Scientist: The target is Arabidopsis chloroplast transcription termination factor MTERF1: AGETSDTGILFREKLIYLQDLNVDPHKALRVNPSLRSAPISSVVSVETLLSSTGLSRPAVGRILDMFPDLLTSDPESEILPVLRFLSNEISISEQDIPKSISRCPRLLISSVDYQLRPALTFLKTLGFVGRDTITSRNTVLLVSNVERTLIPKIEYLEEGLGFTREEVAKMVVRSPALLTYSVDNNLVPKVEFFIEEMRGDVKELKRFPQYFSFSLERKIKPRHRLLKEHGILMPLSEMLKVSDGQFNHWLLELRLRSAERR

The starting design is an antibody Fv, numbered sequentially along each chain: VH: QVQLVESGGGVVRPGRSLRLSCAASGFTFSSYGINWVRQAPGKGLEWVAIISYDGSNKYYRDSVKGRFTISRDDSKNTLYLQMNSLRTEDTAVYYCARHRYFWSGYKTYGMDVWGLGTTVTVSS VL: DIVMTQSPLSLSVTPGEPASISCRSSQSLLHSNGYNYLDWYLQKPGHSPQLLIYLGSYRASGVPDRFSGSGSGTEYTLKISRVEAEDVGVYYCMQALQTPFTFGQGTKLEIK

Predicted complex (target, then binder):
């Protein structure tokens, strides 16, 4: 800010404005000390730009509370380029822009040139093109660092599971959520359980990558235990795609057949 | 340094055409929607038309719809108003006015930069 | 079309005294997103209009804090806490909710 406006009265007006917007002013000042000296007109300009996307005032407030550094951002040079990127390069409709921002507010603090466009370029090399291109539903992939986040996940699927780059690309295009899972905390434990406890063939993971979307503790392990107790062999898709109700109904039916044969 | 300058006004007979221009400088023209607003002699302000930042949405007041066409050329930082079939009631000073943070749609967030105006007189 | 009605149409004020201008719309300008789409403009003699207030109560950059906007729905007020000689001109409200955007008739402010 080129103007000092932080007298007692003017500072209190800024705090009242933030409170009216449902932004915690003490948290905002801790995260963004520059806010103390920023003119209120500059802060209001950020709200105005965000609202122009179609976001409601409460949604704008939630985003600014989550990312207080935005309160001192220059709307034209720092925020508007992101909005133009989403509209022109991702081709997200006017109706879907506020939904995309709400799903991934981090987009607003990301550099188009140093983060968003490089991520988009990399994802295109995997096959996120044409009908399989990035949409408003998976823009979270664009805020992931290519070298530190995306590439290590691709490399684990190639090297850790023995798949070709082409096979991995097809898997992630079909199931983009794969690029959001932690290698150490999700992929590895689920692969280890599948190979070591379920004695599975890794080629089945290529056919059914949705395996990684299911809870290891709440769904995979309990269902495997029940199938093992009854000596049943079942493909992953049959084991996991059905609801708990359908799965339990099948088990009850099998147990009744077993009891009848005795 | 932010500036809008209109030109192309003049005196014409009813039924003729004029093309108004609005030259922009000092800001990223392609990021903003722009309006035309007019003011007849001794009268109040009257909104005429708006074009969105990317040119994809254009809206007009009913009395000029079908006769006036708003357009933009971002390579020249210029807004245009093509006025056909002019009528005496189109006589006015015409202003171009920038929408403040008008990213998309038709809602305005204030017209924060105005040109000086160009005079159009339609008389027999 | 949304009709905008200003009152008074003319106002004569002693310097240093407050002034108040009312604007009524034929339908609510409060959008479901929580914003009131109402602007105030000042046109000084011989000049182009300038933005004072947008979204009902937000002051435009560079506008003195003696100007304030209030109201919601169909009723809006522009207040000047202490009128100065430079405030002379015609004040317009404008609904910014939907095209065609429409102005009030204008309120001419003069100094006594």
């Amino acid at each position: 800010a080129g103007e000092t406006s932080d007298t007692g009265i003017l500072f209190r007006e800024k705090l009242i404005y933030l409170q009216d917007l449902n932004v915690d002013p003490h948290k905002a000042l801790r995260v963004n000390p520059s806010l103390r000296s920023a003119p209120i007109s500059s802060v209001v300009s950020v709200e105005t730009l965000l609202s122009s996307t179609g976001l409601s005032r409460p949604a704008v407030g939630r985003i600014l509370d989550m990312f207080p550094d935005l309160l001192t951002s220059d709307p034209e040079s720092e925020i508007l380029p992101v909005l133009r990127f989403l509209s022109n390069e991702i081709s997200i409709s006017e109706q879907d822009i506020p939904k995309s921002i709400s799903r991934c507010p981090r987009l607003l603090i990301s550099s188009v040139d140093y983060q968003l466009r490089p991520a988009l370029t990399f994802l295109k090399t995997l096959g996120f093109v044409g009908r399989d291109t990035i949409t408003s539903r998976n823009t979270v992939l664009l805020v992931s660092n290519v070298e530190r986040t995306l590439i290590p996940k691709i490399e684990y699927l190639e090297e850790g599971l023995g798949f070709t780059r082409e096979e991995v690309a097809k898997m992630v295009v079909r199931s983009p959520a794969l690029l959001t899972y932690s290698v150490d905390n999700n992929l590895v434990p689920k692969v280890e359980f599948f190979i070591e406890e379920m004695r599975g063939d890794v080629k089945e993971l290529k056919r059914f990558p949705q395996y990684f979307s299911f809870s290891l503790e709440r769904k995979i392990k309990p269902r495997h235990r029940l199938l093992k107790e009854h000596g049943i062999l079942m493909p992953l898709s049959e084991m996991l795609k059905v609801s708990d109700g359908q799965f339990n109904h099948w088990l009850l039916e099998l147990r009744l057949r077993s009891a009848e044969r005795r | 340094q932010v500036q809008l300058v209109e030109s192309g006004g003049g005196v014409v007979r009813p039924g003729r055409s004029l093309r108004l221009s609005c030259a922009a400088s000092g800001f990223t023209f392609s990021s903003y929607g722009i309006n035309w607003v007019r003011q007849a002699p001794g009268k109040g302000l009257e909104w005429v038309a708006i074009i969105s930042y990317d040119g994809s949405n254009k809206y007009y007041r009913d009395s000029v719809k079908g006769r006036f066409t708003i357009s933009r050329d971002d390579s020249k930082n210029t807004l245009y108003l093509q006025m056909n079939s002019l009528r005496t009631e189109d006589t006015a000073v015409y202003y171009c006015a920038r929408h403040r943070y008008f990213w998309s749609g038709y809602k305005t967030y204030g017209m924060d930069v105005w040109g000086l105006g160009t005079t159009v007189t339609v008389s027999s | 079309d949304i009709v905008m009605t200003q009152s008074p149409l003319s106002l004569s004020v002693t310097p240093g005294e407050p002034a108040s201008i009312s604007c009524r719309s034929s339908q609510s300008l409060l959008h479901s997103n929580g914003y009131n789409y109402l602007d105030w403009y000042l046109q000084k003699p011989g000049h182009s209009p300038q933005l004072l207030i947008y979204l009902g109560s937000y002051r435009a950059s560079g506008v003195p804090d003696r100007f304030s906007g209030s109201g919601s729905g169909t009723e809006y007020t522009l207040k000047i806490s202490r009128v100065e000689a430079e405030d002379v001109g015609v004040y317009y409200c404008m609904q910014a909710l939907q095209t065609p955007f429409t102005f009030g008739q204008g309120t001419k402010l003069e100094i006594k």

How does it sit?

Colleague: Every structure and binding effect here is computed, not measured. The antibody covers a mostly helical patch. Heavy-chain Tyr101 lies against target Ser45, Thr48, Leu49 and Pro75, and heavy-chain Trp103 against target Thr53, Leu83, Ser87 and Ile97. Light-chain tyrosines hydrogen-bond to target Glu47 and Thr48. This is our template, which changes whenever a step improves on it.

Scientist: The first step makes heavy-chain Tyr32 to Arg and Tyr53 to Thr, with light-chain Tyr35 to Lys and Tyr58 to Lys. The heavy-chain pair hydrogen-bond to target Glu76 and Ser87 respectively, and both light-chain tyrosines touch target Glu47 and Arg57. Variant and template bind about equally: true or false?

Colleague: False; predicted binding is worse, and no reliable pose emerges. Positive charges near glutamates may not replace the rings' packing, though no single mutation can be blamed.

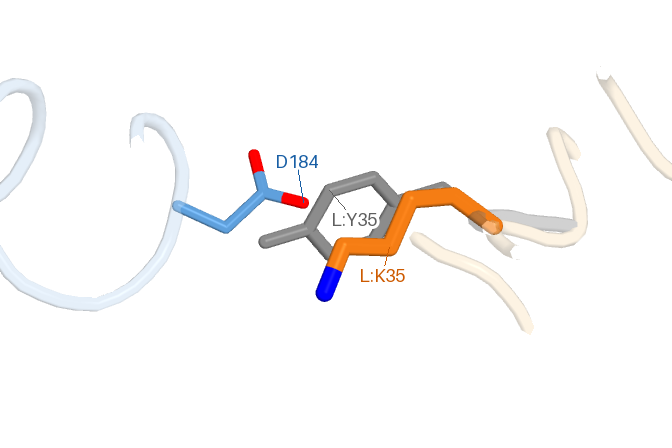
Light-chain Tyr35 to Lys near target Asp184, with the old side chain gray, the new one orange and the target blue. Only one of the repeated predictions is pictured each time, with dashes for its possible hydrogen bonds; the discussion ignores those that don't recur across predictions.

Scientist: Suppose we make heavy-chain Tyr53 to His, Gly105 to Asn and Tyr109 to Leu, plus light-chain Tyr35 to Lys and Tyr54 to Ser. In order, the originals hydrogen-bond to target Ser87, Glu94, Ser51, Glu47 and Thr48. Is it a poorer binder?

Colleague: Yes, a poorer one in the prediction, so the template stays. Its placement is uncertain; perhaps too many hydrogen bonds are disturbed together.

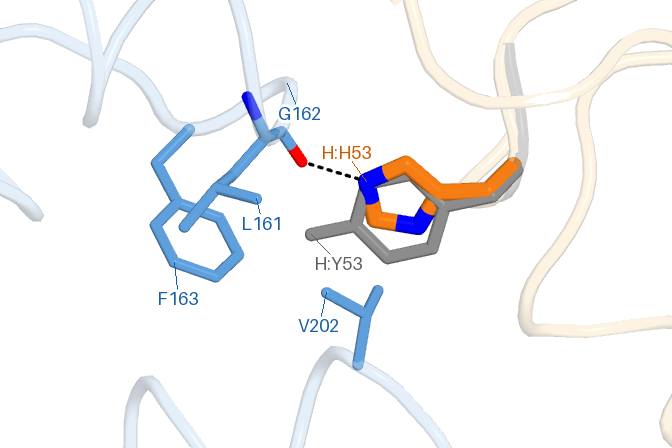
Heavy-chain Tyr53 to His, with target Leu161, Gly162, Phe163 and Val202.

Scientist: Take heavy-chain Ser31 to Asn, Arg100 to Pro, Phe102 to Ile and Tyr109 to Phe, with light-chain Leu55 to Trp. Ser31 touches target Leu80 and Arg84, Arg100 bonds to target Ser45, and Tyr109 meets target Thr48, Ser51 and Ser52. The others lack steady contacts. Can you tell me whether this damages the interface?

Colleague: It is predicted to benefit binding, and becomes the template. Light-chain Trp55 now rests against target Glu47, Thr48 and Ser51. In the heavy chain, Asn31 keeps serine's contacts, Pro100 loses target Ser45, and Phe109 loses target Ser51. The broad tryptophan ring may outweigh the lost hydrogen bonds, but its contribution isn't isolated.

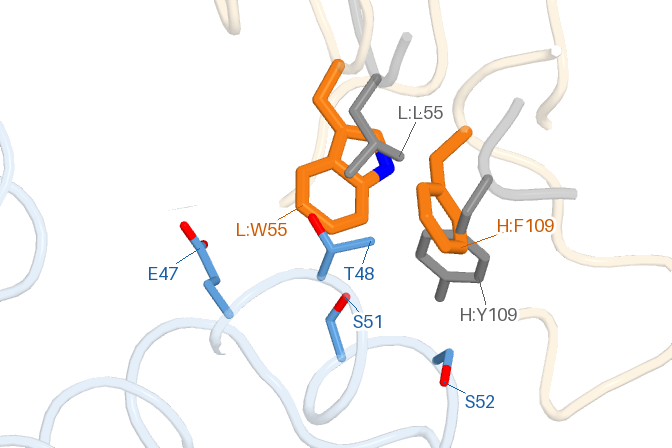
Heavy-chain Tyr109 to Phe and light-chain Leu55 to Trp, with target Glu47, Thr48, Ser51 and Ser52.

Scientist: Heavy-chain Thr108 to Ile changes a residue with no lasting target contact. I claim binding stays about equal. True or false?

Colleague: False; modelled binding is far worse, with no dependable pose, so threonine stays. The contacts don't explain this, though threonine might support the loop's shape.

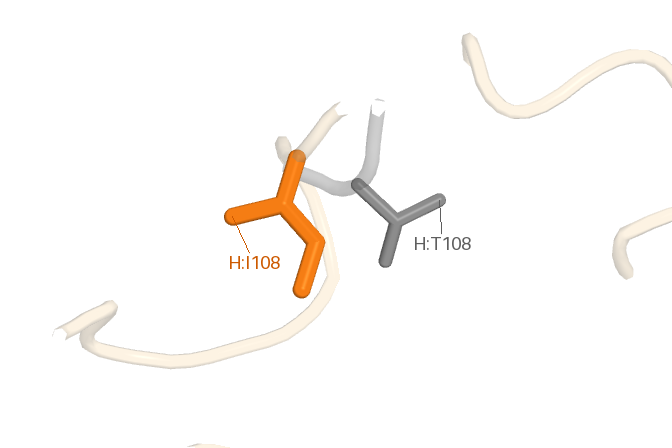
Heavy-chain Thr108 to Ile, with no target residue close enough to draw.

Scientist: Suppose heavy-chain Tyr53 to Trp comes alone. In this template the tyrosine leans on target Arg84. Would binding weaken?

Colleague: Yes, the predicted loss is large, and the mutation is dropped. With no trustworthy pose, I can only suggest that the larger ring fits less well.

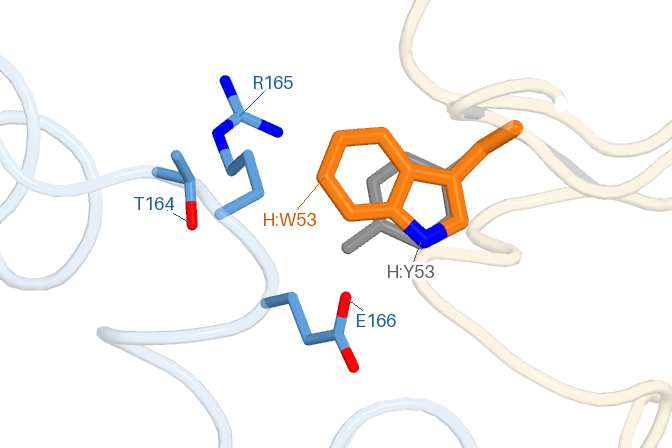
Heavy-chain Tyr53 to Trp, with target Thr164, Arg165 and Glu166.

Scientist: Do heavy-chain Lys107 to Arg and light-chain His31 to Tyr damage the interface? Neither original touches the target consistently.

Colleague: No, computed binding improves, and both join the template. Arg107 only grazes target Ser52, and Tyr31 makes no steady contact. Heavy-chain Tyr101 even loses its backbone bond to target Ser52, and light-chain Asn33 its packing against target Ser56. These contacts leave the gain unexplained.

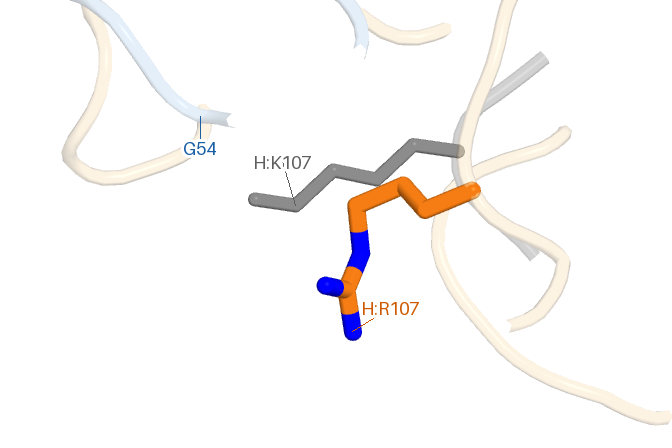
Heavy-chain Lys107 to Arg, with target Gly54.

Scientist: Next come heavy-chain Ser30 to Asp, Ile50 to Tyr and Tyr53 to Trp. Ser30's backbone bonds to target Arg84, which Tyr53 also touches; Ile50 has no regular target partner. True or false: binding is about unchanged?

Colleague: Probably false; the prediction leans worse, so the template stands. Both Arg84 contacts persist, and Tyr50 adds none. Heavy-chain Tyr101 and Ser104 gain hydrogen bonds to target Ser52, while heavy-chain Trp103 loses target Ile97. The new bonds may not repay that lost hydrophobic packing.

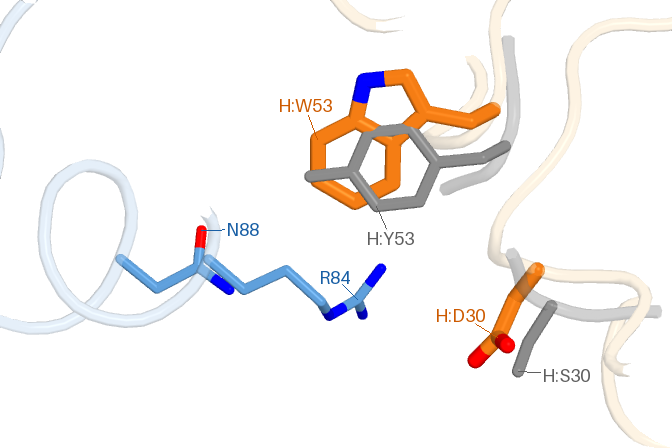
Heavy-chain Tyr53 to Trp and Ser30 to Asp, with target Arg84 and Asn88.

Scientist: Suppose heavy-chain Ser30 to Asp and Tyr53 to Trp, both at target Arg84, come with heavy-chain Gly33 to Asp, where glycine has no stable contact. A poorer binder?

Colleague: Yes, far poorer as modelled, and none is kept. The pose is unresolved. Aspartate may bring bulk and charge where glycine fits better, but it isn't tested alone.

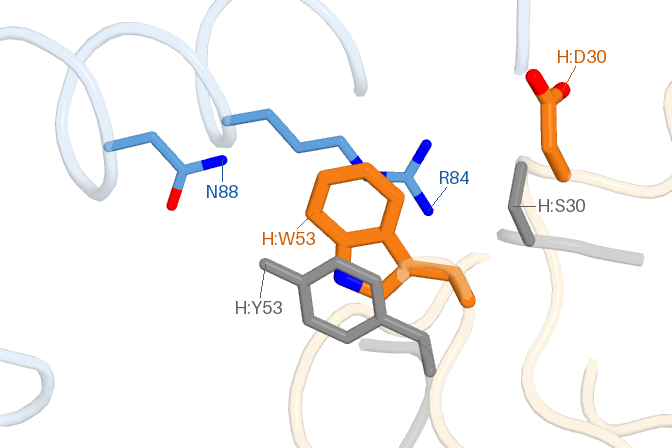
Heavy-chain Tyr53 to Trp and Ser30 to Asp, with target Arg84 and Asn88.

Scientist: Now heavy-chain Ser30 to Asp and Tyr53 to Trp accompany heavy-chain Asn31 to His. All three originals touch target Arg84, and Asn31 also bonds to target Glu76 and meets Leu80. Can you say whether the interface suffers?

Colleague: Predicted binding suffers greatly, leaving the template unchanged. No convincing pose appears. Histidine might not fit where the smaller serine and asparagine both hydrogen-bond, although Trp53 could account for the loss by itself.

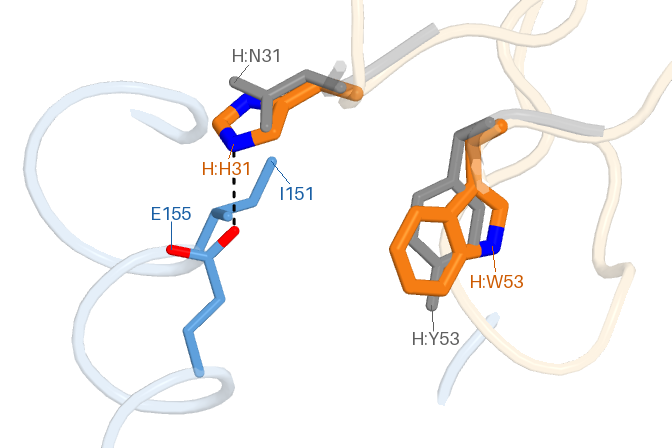
Heavy-chain Asn31 to His and Tyr53 to Trp, with target Ile151 and Glu155.

Scientist: Take heavy-chain Ser30 to Asp and Tyr53 to Trp, again at target Arg84, with heavy-chain Ser56 to Tyr, where serine lacks a steady contact. This binds like the template: true or false?

Colleague: False; it is expected to bind worse and is set aside. Yet Asp30 adds a salt bridge to target Arg84, Trp53 still packs there, and the heavy chain gains contacts with target Ser52 and Glu94. Tyr56 finds no partner. The contacts don't explain the loss, and show that an added salt bridge guarantees nothing.

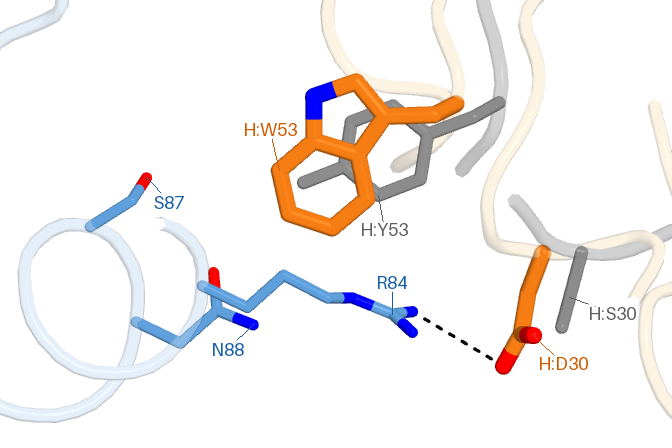
Heavy-chain Tyr53 to Trp and Ser30 to Asp, with target Arg84, Ser87 and Asn88.

Scientist: Suppose we make heavy-chain Asp54 to Asn, Tyr101 to Trp and Trp103 to Phe. The first two currently hold no steady contact, while Trp103 touches target Ser52, Thr53, Ser87, Glu94 and Ile97. Would the binder be poorer?

Colleague: No, better by prediction, and this becomes the template. Trp101 lies against target Thr48, Leu49, Pro75 and Glu76, hydrogen-bonding to Glu76 and, through its backbone, to target Ser52. Phe103 meets target Thr53, Leu83 and Ser87, heavy-chain Phe109 regains target Ser52, and Asn54 stays unengaged. Tryptophan's wide ring and NH donor plausibly suit a hydrophobic patch edged by an acid, though the three mutations share the credit.

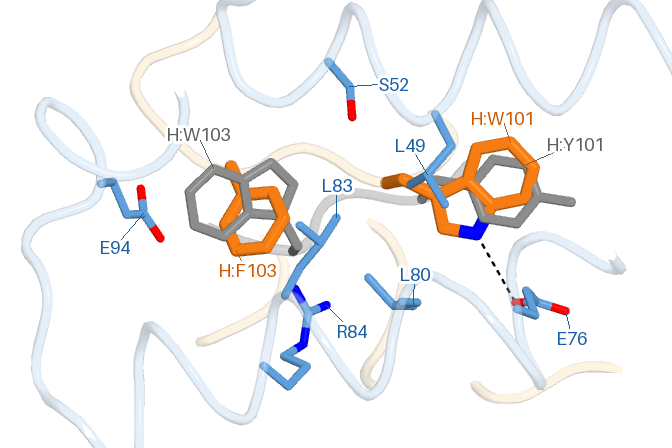
Heavy-chain Trp103 to Phe and Tyr101 to Trp, with target Leu49, Ser52, Glu76, Leu80, Leu83, Arg84 and Glu94.

Scientist: On this template, does heavy-chain Tyr53 to Trp harm the interface? The tyrosine still rests on target Arg84.

Colleague: Yes, computed binding falls sharply, without a reliable pose, so tyrosine remains. The new background apparently accommodates the bigger ring no better.

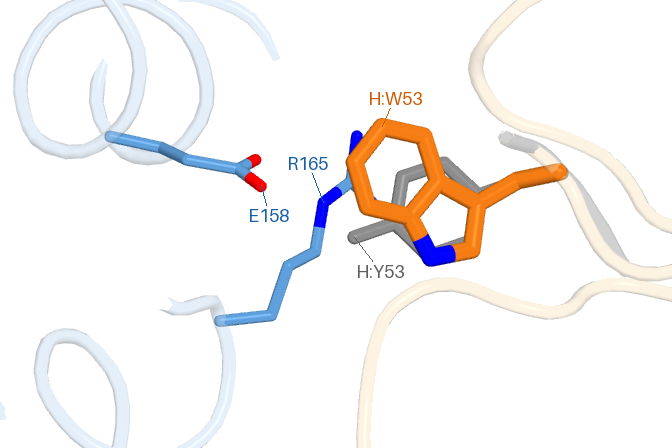
Heavy-chain Tyr53 to Trp, with target Glu158 and Arg165.

Scientist: Light-chain Tyr35 to Trp replaces a residue that hydrogen-bonds to target Glu47 and lies against target Glu47, Ser51 and Arg57. Binding is about equal: true or false?

Colleague: False; predicted binding is far worse, and the template holds. The new contacts are uncertain. Tryptophan, like lysine earlier, lacks the hydroxyl-bearing ring that seems to suit this spot.

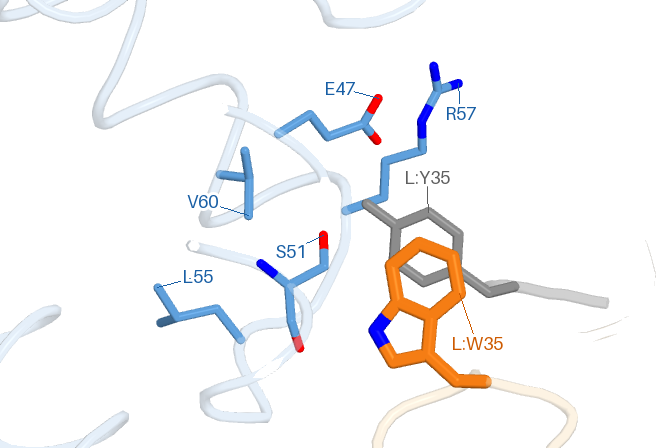
Light-chain Tyr35 to Trp, with target Glu47, Ser51, Leu55, Arg57 and Val60.

Scientist: Suppose heavy-chain Asn54 to Asp, Trp101 to Tyr and Gly105 to Ser are present. Only Trp101 now has steady contacts, with target Thr48, Leu49, Ser52, Pro75 and Glu76. Is binding poorer?

Colleague: Yes, poorer in the prediction, so they aren't kept. Tyr101 holds none of those contacts, and heavy-chain Phe109 loses target Ser52. Ser105 gains a backbone bond to target Glu94, heavy-chain Tyr53 bonds to target Arg84, and heavy-chain Ile102 reaches target Leu49 and Leu80. These gains seemingly fail to replace the tryptophan.

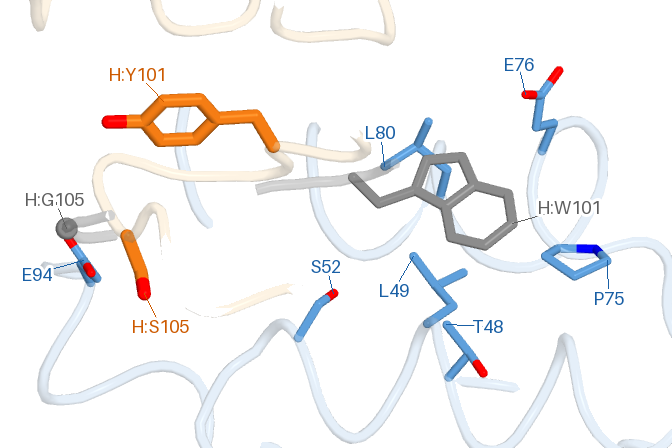
Heavy-chain Trp101 to Tyr and Gly105 to Ser, with target Thr48, Leu49, Ser52, Pro75, Glu76, Leu80 and Glu94.

Scientist: Which design is best overall?

Colleague: The template carrying steps three, six and eleven: VH: QVQLVESGGGVVRPGRSLRLSCAASGFTFSNYGINWVRQAPGKGLEWVAIISYNGSNKYYRDSVKGRFTISRDDSKNTLYLQMNSLRTEDTAVYYCARHPWIFSGYRTFGMDVWGLGTTVTVSS VL: DIVMTQSPLSLSVTPGEPASISCRSSQSLLYSNGYNYLDWYLQKPGHSPQLLIYWGSYRASGVPDRFSGSGSGTEYTLKISRVEAEDVGVYYCMQALQTPFTFGQGTKLEIK

Its predicted binding is far better than the starting design's, with moderate confidence in the interface.

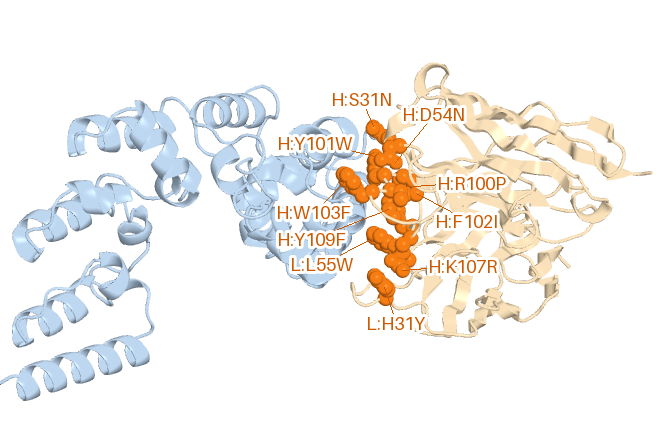
The final complex, with the target pale blue, the binder pale orange and side chains that differ from the start as orange spheres.

Scientist: What does this target want from a binder?

Colleague: The predictions favor aromatic rings on its helices, with hydrogen-bond donors facing its glutamates. In the heavy chain, that means Trp101 between target Leu49 and Glu76, Phe103 at target Leu83, Phe109 at target Thr48 and Ser52, and Asn31 and Tyr32 bonding to target Glu76. In the light chain, Tyr35 and Tyr58 engage target Glu47 and Arg57, while Tyr54 and Trp55 meet target Thr48. The gains all come in groups, so individual credit stays uncertain.

They disfavor tryptophan at heavy-chain 53 or light-chain 35, isoleucine at heavy-chain 108, and replacing several interface tyrosines at once. Ring size appears to need matching to each position.